# Reading a nanobody interface on a DUF2922 domain, one substitution at a time

The target is a DUF2922 domain-containing protein from Dialister, and the binder is a nanobody.

Target sequence: MAKKLQLVFKTAANTTSTVSIENAKEDLTLDEAKTAAAKILPVLTTKSGVEVISFEKAVLTTTTQEVLE

Starting nanobody, numbered sequentially along the chain: QVQLVESGGGLVQAGGSLRLACIASGRTIKNDFVAWFRQAPGKEREFVAAILAIVGLTYYGESVKGRFTISRDNAKNTVYLQMNRLKPEDTAVYFCAATETVYRLYYKAENWSFWGQGTQVTVSS

Co-folded model of the target and the binder:
Amino acid sequence: MAKKLQLVFKTAANTTSTVSIENAKEDLTLDEAKTAAAKILPVLTTKSGVEVISFEKAVLTTTTQEVLE
Amino acid sequence: QVQLVESGGGLVQAGGSLRLACIASGRTIKNDFVAWFRQAPGKEREFVAAILAIVGLTYYGESVKGRFTISRDNAKNTVYLQMNRLKPEDTAVYFCAATETVYRLYYKAENWSFWGQGTQVTVSS
């Protein structure tokens, strides 16, 4: 099963900036996502140069496939 | 005290593959950024790839995108660099580095706190 983690941040222009991590681990916790977001915030830039100011939410999407028999 | 030890370097023909490992001891690197840098003779250290170990967010230098893959195994306190389709210009000493915090200039070596001794990778024609 593939898991995709999206970390959603708020910008100074009241828009969002999203960091996506493919192949997120199966047992990812909210605390781990929050820790990652705190580490990423100082590195994060936007194309427009607008400052990223806060972490808003984490979204974990799980994709499954089944072979029909 | 954190210690980083690189392994997996060697001589390989162009087009070949190698897998480097960076094994950490003295602290858990799960909450760290871990990177590979490389240095060819007469050149400055060049950023290759980095990973934020806790979630697996990765960054790549332009010259290695699509050919190299950085990964980690937090249970083994280890970070890997899979190097495919190697070219003679990939010849360098490869260094593992780690830091708790990195800013927008993550590709600059001076922003990294802990370093391994390096492992030689030589790609022959």

Nothing here was tested in the laboratory: the structures, the rankings and every effect on binding come from computational prediction.

## Round 1: position 31

The first substitution was N to D at position 31, in the binder's CDR1. By the score it was level with the baseline, here the starting design, which therefore stayed in place. N31 made a hydrogen bond to the target's K39 through its own backbone, and D31 kept that bond. Since the side chain was not what made the contact, changing it probably mattered little.

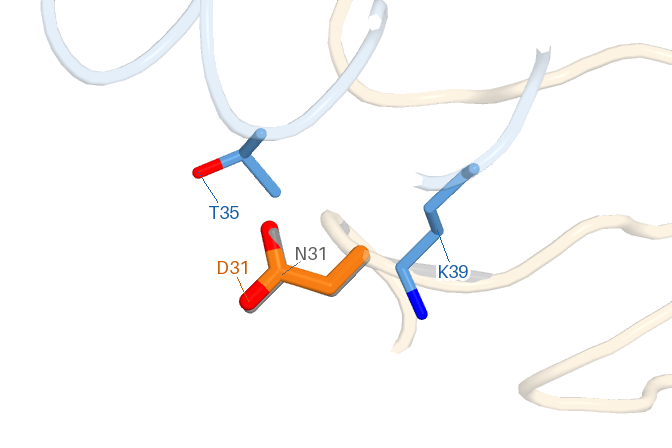
Close-up of N to D at position 31, with the old side chain in gray, the new one in orange and the target's T35 and K39 in blue. Each close-up shows one of several predicted models, with close polar atoms joined by dashes; the text counts only contacts that most of the models share.

## Round 2: positions 31, 102 and 104

This round combined N to A at position 31 with two CDR3 substitutions, V to I at 102 and R to H at 104. The triple variant was inferior by the score, and the baseline was kept. A31 retained the backbone hydrogen bond to the target's K39, and I102 rested more firmly against V43 than V102 had. R104, however, had formed a salt bridge with the target's E51, bonded to the backbone of L44 and lain against V43 and T45. H104 kept only a slight touch on V43. Histidine is shorter than arginine and carries less positive charge, which may explain the lost contacts, though the round did not separate the three changes.

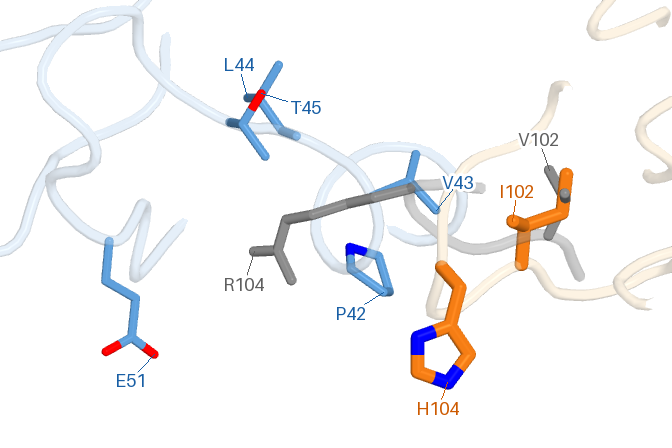
Close-up of V to I at position 102 and R to H at position 104, near the target's P42, V43, L44, T45 and E51.

## Round 3: positions 54, 56 and 111

Two CDR2 substitutions, I to L at position 54 and G to S at 56, were joined by N to R at 111 in CDR3. Predicted affinity was much lower, so the baseline did not change. Before the round, I54 nestled against the target's E32, T35 and A36, G56 came only marginally near I21, and N111 had no lasting contact. The model could not place the variant reliably, so there are no new contacts to compare, and nothing shows which of the three did the harm.

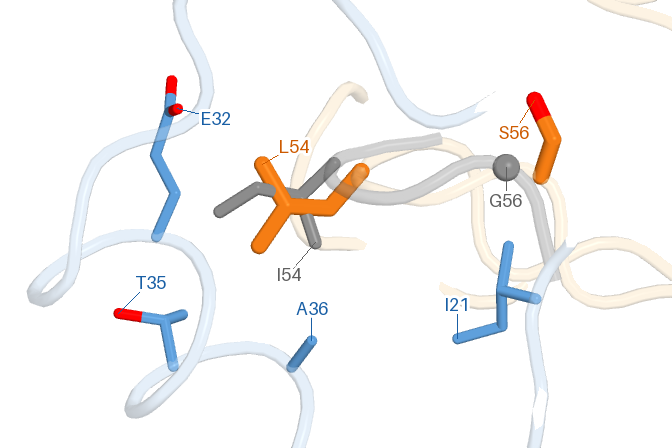
Close-up of I to L at position 54 and G to S at position 56, near the target's I21, E32, T35 and A36.

## Round 4: positions 57 and 103

Here L became V at position 57 in CDR2, and Y became L at position 103 in CDR3. The pair was inferior by the score and was not carried forward. L57 had covered the target's V19, I21 and I40; V57 still met I21 and I40 but no longer V19. Y103 had sat against P42, whereas L103 made only light contact with P42 and V43. The neighboring R104 also lost its contact with V43. Valine is smaller than leucine, a likely reason for the reduced reach at 57, but the two substitutions were not tested apart.

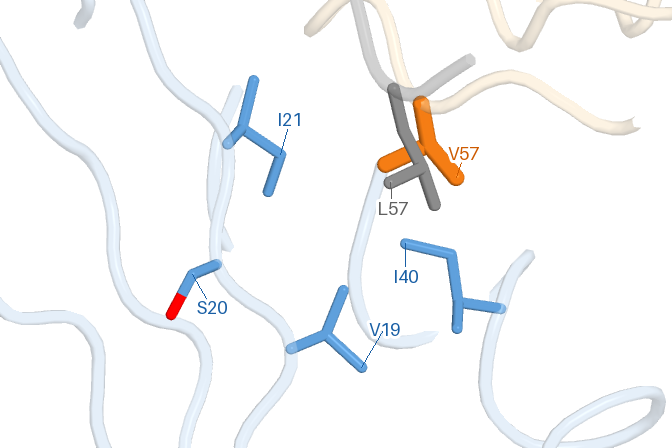
Close-up of L to V at position 57, near the target's V19, S20, I21 and I40.

## Round 5: positions 33, 52 and 59

Three substitutions were made together: F to Y at position 33 in CDR1, and L to F at 52 and Y to F at 59 in CDR2. The result was far inferior by the score, leaving the baseline as it was. F33 had lain along the target's K39, L52 had filled a space beside A36, K39 and I40, and Y59 had brushed V43. No dependable placement came out for the variant. Phenylalanine is bulkier than leucine and may have crowded position 52, but that is a guess about one member of a trio.

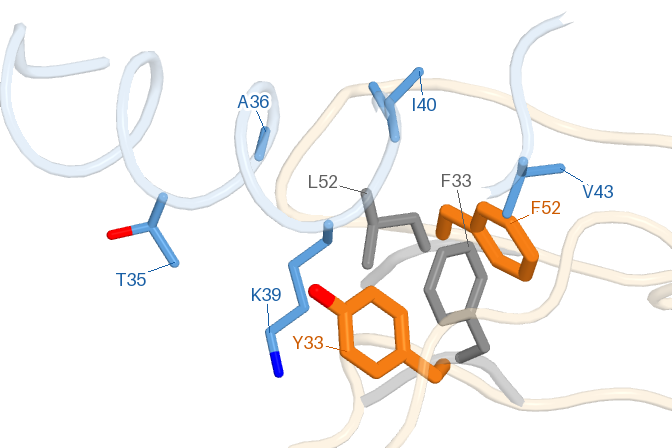
Close-up of F to Y at position 33 and L to F at position 52, laid onto the earlier design's pose near the target's T35, A36, K39, I40 and V43.

## Round 6: positions 32, 53 and 108

This variant carried D to Y at position 32 in CDR1, A to S at 53 in CDR2 and K to R at 108 in CDR3. Its predicted affinity was much lower, and it was set aside. None of the three original residues held a lasting contact with the target, and the model gave no trustworthy arrangement for the new ones. The contacts therefore do not explain the size of the drop. Residues that do not touch a target can still matter to a prediction.

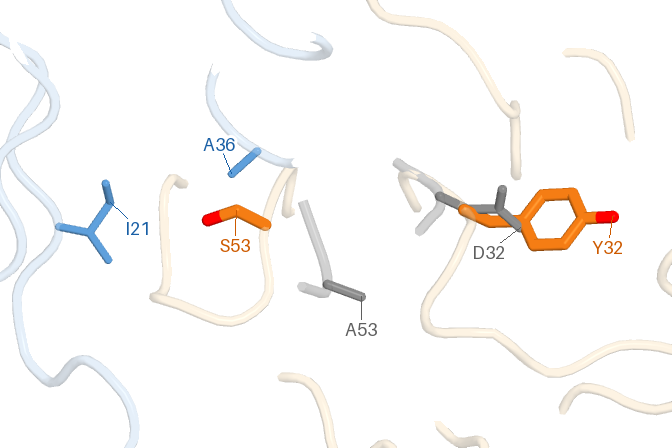
Close-up of D to Y at position 32 and A to S at position 53, laid onto the earlier design's pose near the target's I21 and A36.

## Round 7: positions 103 and 104

Two neighbors in CDR3 changed: Y to V at position 103 and R to L at position 104. By the score the pair was far inferior, and the baseline stood. Y103 had rested on the target's P42, while R104 had joined a salt bridge to E51, a hydrogen bond to the backbone of L44 and contacts with V43 and T45. The variant had no reliable predicted placement. Leucine is uncharged and cannot form a salt bridge with E51, a plausible part of the loss, although the change at 103 may have contributed too.

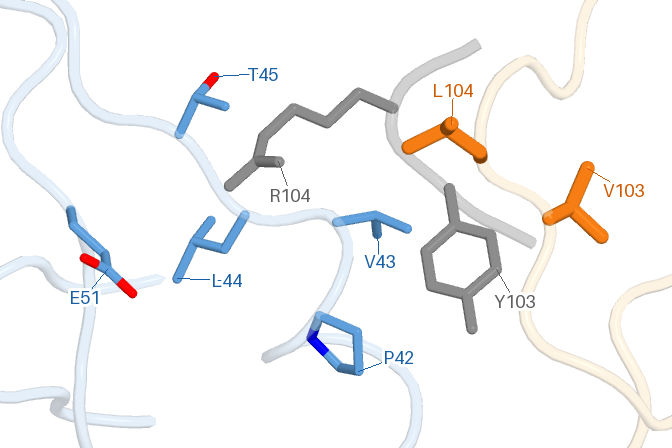
Close-up of Y to V at position 103 and R to L at position 104, near the target's P42, V43, L44, T45 and E51.

## Round 8: positions 55 and 103

V to W at position 55 in CDR2 was paired with Y to V at position 103 in CDR3. Predicted affinity fell a long way, and the baseline was retained. V55 had fitted among the target's L5, I21 and A36, and Y103 had leaned on P42. Again the model offered no placement worth trusting. Tryptophan is much larger than valine and may not have fitted where V55 sat, but the simultaneous change at 103 prevents a firm assignment.

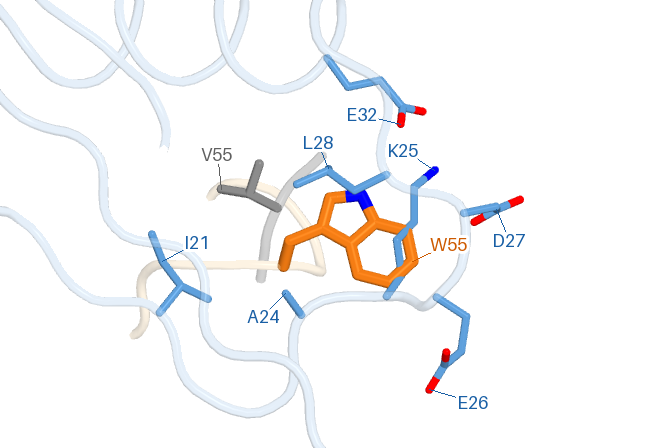
Close-up of V to W at position 55, laid onto the earlier design's pose near the target's I21, A24, K25, E26, D27, L28 and E32.

## Round 9: position 102

A single CDR3 substitution was made, V to L at position 102. It was superior by the score and became the new baseline. V102 had only grazed the target's P42 and V43, while L102 settled properly against V43. Leucine's longer nonpolar side chain probably suited this nonpolar neighbor better. Because nothing else was changed, the predicted gain belongs to this substitution.

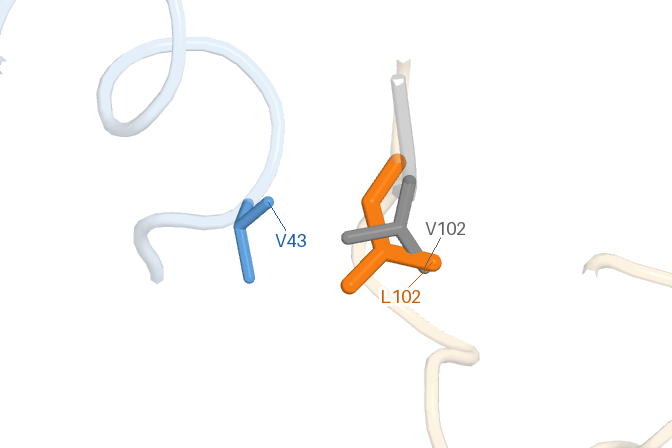
Close-up of V to L at position 102, near the target's V43.

## Round 10: positions 33 and 54

Onto L102 were added F to W at position 33 in CDR1 and I to L at position 54 in CDR2. Predicted affinity was higher, and both substitutions were carried forward. F33 had touched the target's K39; W33 instead used its side chain to bond to the backbone of K39 and also covered I40 and V43. L54 kept the same neighbors as I54, namely E32, T35 and A36. Meanwhile the binder's K30 lost its salt bridge with E32. Tryptophan offers both a large aromatic surface and a polar group, which phenylalanine lacks, so the new contacts at 33 may outweigh that loss. The pair was not split, however, so the gain is shared.

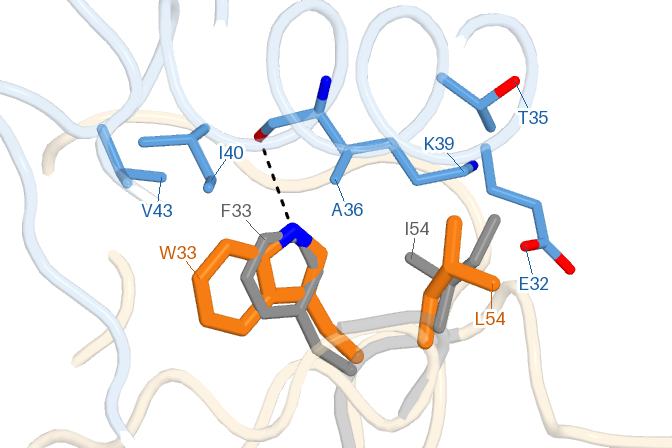
Close-up of F to W at position 33 and I to L at position 54, near the target's E32, T35, A36, K39, I40 and V43.

## Round 11: position 101

T to E at position 101, in CDR3, was tried alone. The score barely distinguished it from the baseline, which was left unchanged. Neither T101 nor E101 held any lasting contact with the target, consistent with the absence of a clear effect.

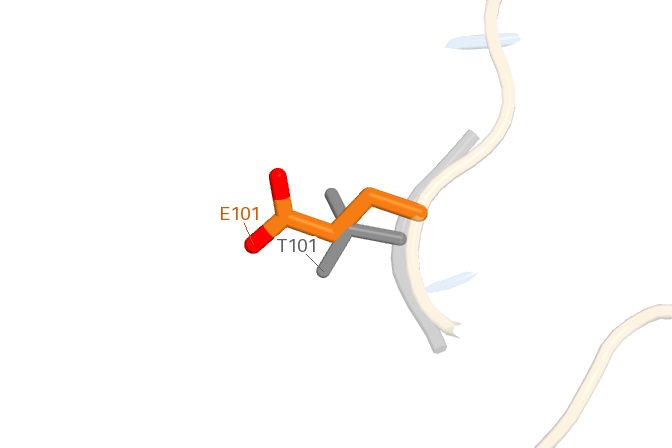
Close-up of T to E at position 101, where no target residue is close enough to be drawn.

## Round 12: position 59

In CDR2, Y was replaced by L at position 59. Predicted affinity was about the same, and the baseline kept its tyrosine. In the current baseline Y59 lay against the target's V43, and L59 gave up that contact. Its loss without a clear penalty suggests that this contact contributed little to the prediction.

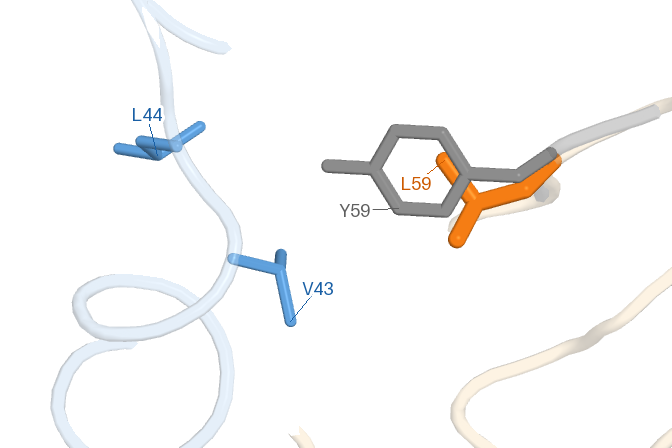
Close-up of Y to L at position 59, near the target's V43 and L44.

## Round 13: positions 52 and 106

L to I at position 52 in CDR2 was combined with Y to F at position 106 in CDR3. The variant was far inferior by the score and was dropped. L52 had been well seated against the target's A36, K39 and I40, but I52 had only a glancing contact with A38. Y106 had brushed V43, and F106 did not. The backbone hydrogen bond from N31 to K39 disappeared as well. Isoleucine is as nonpolar as leucine but differently shaped, so shape may matter at 52, with the caveat that 106 changed too.

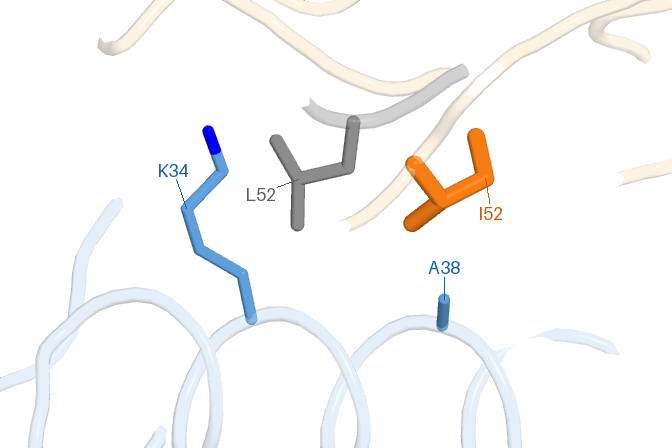
Close-up of L to I at position 52, with the old binder laid onto the new pose near the target's K34 and A38.

## Round 14: positions 30, 54 and 57

Charge was altered at three positions: K to E at 30 in CDR1, and L to D at 54 and L to K at 57 in CDR2. Predicted affinity was much lower, and the baseline remained. K30 had only a faint contact with the target's E32, and E30 had none that lasted. L54 had lain against E32, T35 and A36, and L57 against V19, I21 and I40. The variant docked differently: D54 now sat by the target's D31, with a hydrogen bond from its backbone, and K57 had no lasting contact. Putting charged side chains where nonpolar ones had been buried against the target is a likely cause, though the three effects cannot be separated.

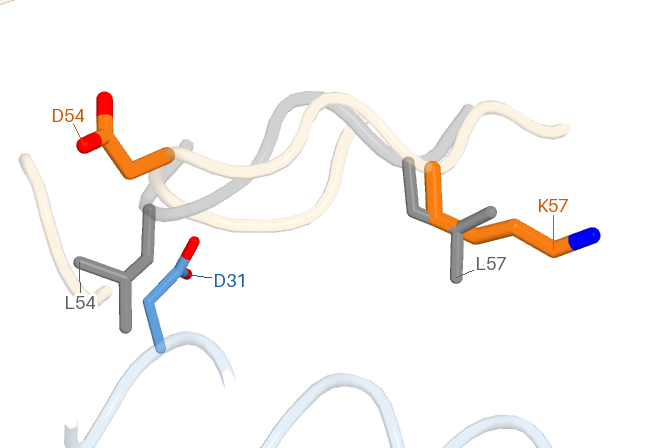
Close-up of L to D at position 54 and L to K at position 57, with the old binder laid onto the new pose near the target's D31.

## Round 15: positions 31 and 33

Both substitutions lay in CDR1: N to D at position 31 and W to F at position 33. The pair was inferior by the score, and W33 stayed in the baseline. D31 preserved the backbone hydrogen bond to the target's K39. F33 touched K39 but lost the side-chain bond to its backbone and the contacts with I40 and V43. N to D had been neutral alone in the starting design, so the loss more likely came from the smaller, less polar side chain at 33. That is an inference across two different baselines, not an isolated test.

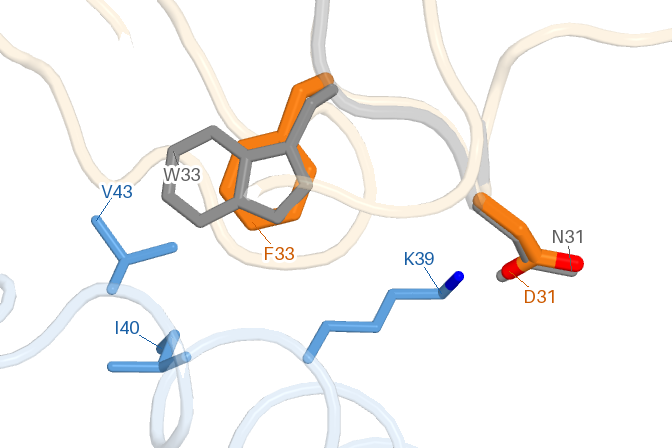
Close-up of N to D at position 31 and W to F at position 33, near the target's K39, I40 and V43.

## Round 16: positions 52, 55 and 104

The substitutions were L to P at position 52 and V to T at 55, both in CDR2, with R to W at 104 in CDR3. This variant was far inferior by the score and was not kept. L52 had sat against the target's A36, K39 and I40, and V55 against L5, I21 and A36. R104 had held a salt bridge with E51, a backbone-to-backbone hydrogen bond with P42 and a contact with T45. No trustworthy placement was predicted for the replacements. Tryptophan has no charge to pair with E51, which may account for part of the drop.

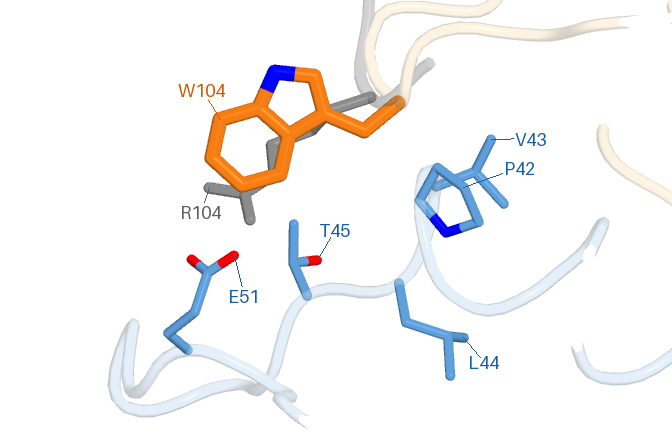
Close-up of R to W at position 104, laid onto the earlier design's pose near the target's P42, V43, L44, T45 and E51.

## Round 17: positions 52, 56 and 59

Three CDR2 positions changed together: L to A at 52, G to W at 56 and Y to K at 59. Predicted affinity dropped sharply, so the baseline was unchanged. L52 had filled the space by the target's A36, K39 and I40, G56 had come just within reach of I21, and Y59 had covered V43. The variant could not be placed with confidence. Alanine is much smaller than leucine and would probably leave part of that space empty, but the blame could equally lie with either partner.

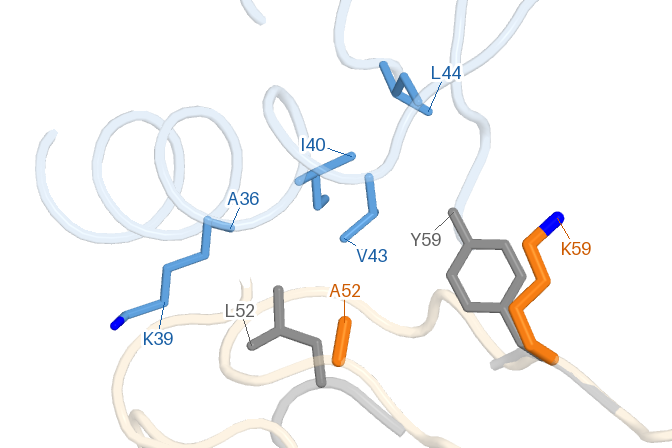
Close-up of L to A at position 52 and Y to K at position 59, laid onto the earlier design's pose near the target's A36, K39, I40, V43 and L44.

## Round 18: position 56

G to I at position 56, in CDR2, was tested by itself. It proved far inferior by the score, and the glycine stayed. G56 had made slight contact with the target's I21; I56 made equally slight contact with I21 and N23, while the adjacent V55 lost its hold on L5. The added bulk may have disturbed its neighbor. Here the predicted penalty can be assigned to one substitution.

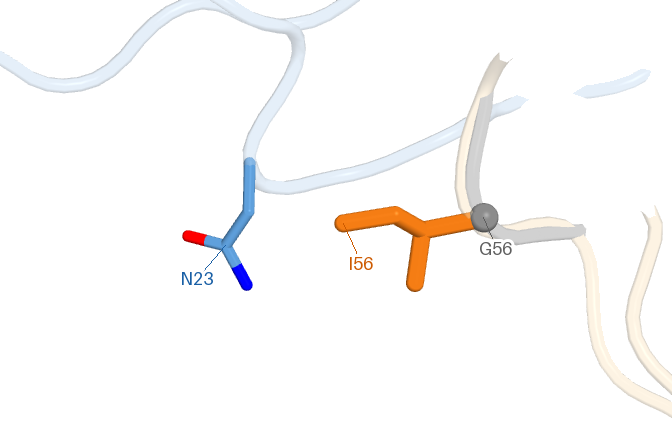
Close-up of G to I at position 56, near the target's N23.

## Round 19: positions 101, 105 and 108

Three CDR3 substitutions were made together: T to E at position 101, L to D at 105 and K to R at 108. The trio was superior by the score and became the new baseline. None of these residues, old or new, held a lasting contact with the target, so the contacts do not explain the gain. T to E had made no clear difference alone, which points toward D105, R108 or the combination, without deciding among them.

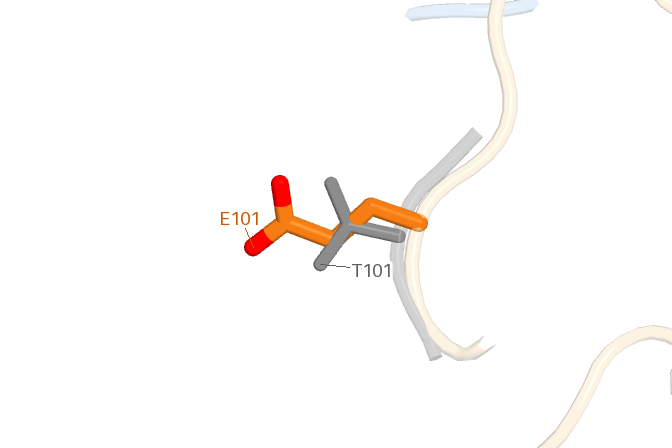
Close-up of T to E at position 101, where no target residue is close enough to be drawn.

## The resulting design

The best design overall was the one from round 19. It differs from the start by W33, L54, E101, L102, D105 and R108, and its predicted affinity is far higher than that of the starting design.

Final nanobody: QVQLVESGGGLVQAGGSLRLACIASGRTIKNDWVAWFRQAPGKEREFVAAILALVGLTYYGESVKGRFTISRDNAKNTVYLQMNRLKPEDTAVYFCAATEELYRDYYRAENWSFWGQGTQVTVSS

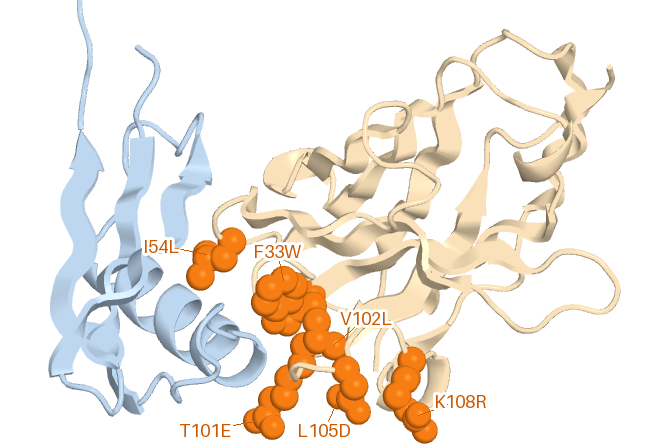
The whole final complex, with the target in pale blue, the binder in pale orange and the side chains that differ from the start shown as orange spheres.

## What this target wants from a binder

The predictions favor a nonpolar CDR2 surface against the target's V19, I21, A36 and I40. Leucine at 52 and 57 and valine at 55 served this best; every replacement tried there ranked lower, though always alongside other changes. Position 54 accepted isoleucine or leucine, while aspartate appeared only in a poor combination. Glycine at 56 is best left alone: isoleucine was heavily penalized by itself.

In CDR1, a large aromatic side chain that can also hydrogen-bond suits position 33, where tryptophan met K39, I40 and V43. Position 31 tolerated aspartate, probably because its bond to K39 comes from the backbone.

In CDR3, leucine at 102 is the clearest gain, resting on V43. Arginine at 104 pairs with the acidic E51, and tyrosine at 103 sits on P42; variants lacking either ranked lower, but neither position was tested alone. Tyrosine at 59 could become leucine at little predicted cost. The benefit of changing 101, 105 and 108 together remains unexplained.

What the predictions advise against is charge within the nonpolar CDR2 patch, extra bulk at 56 and the loss of the positive charge at 104.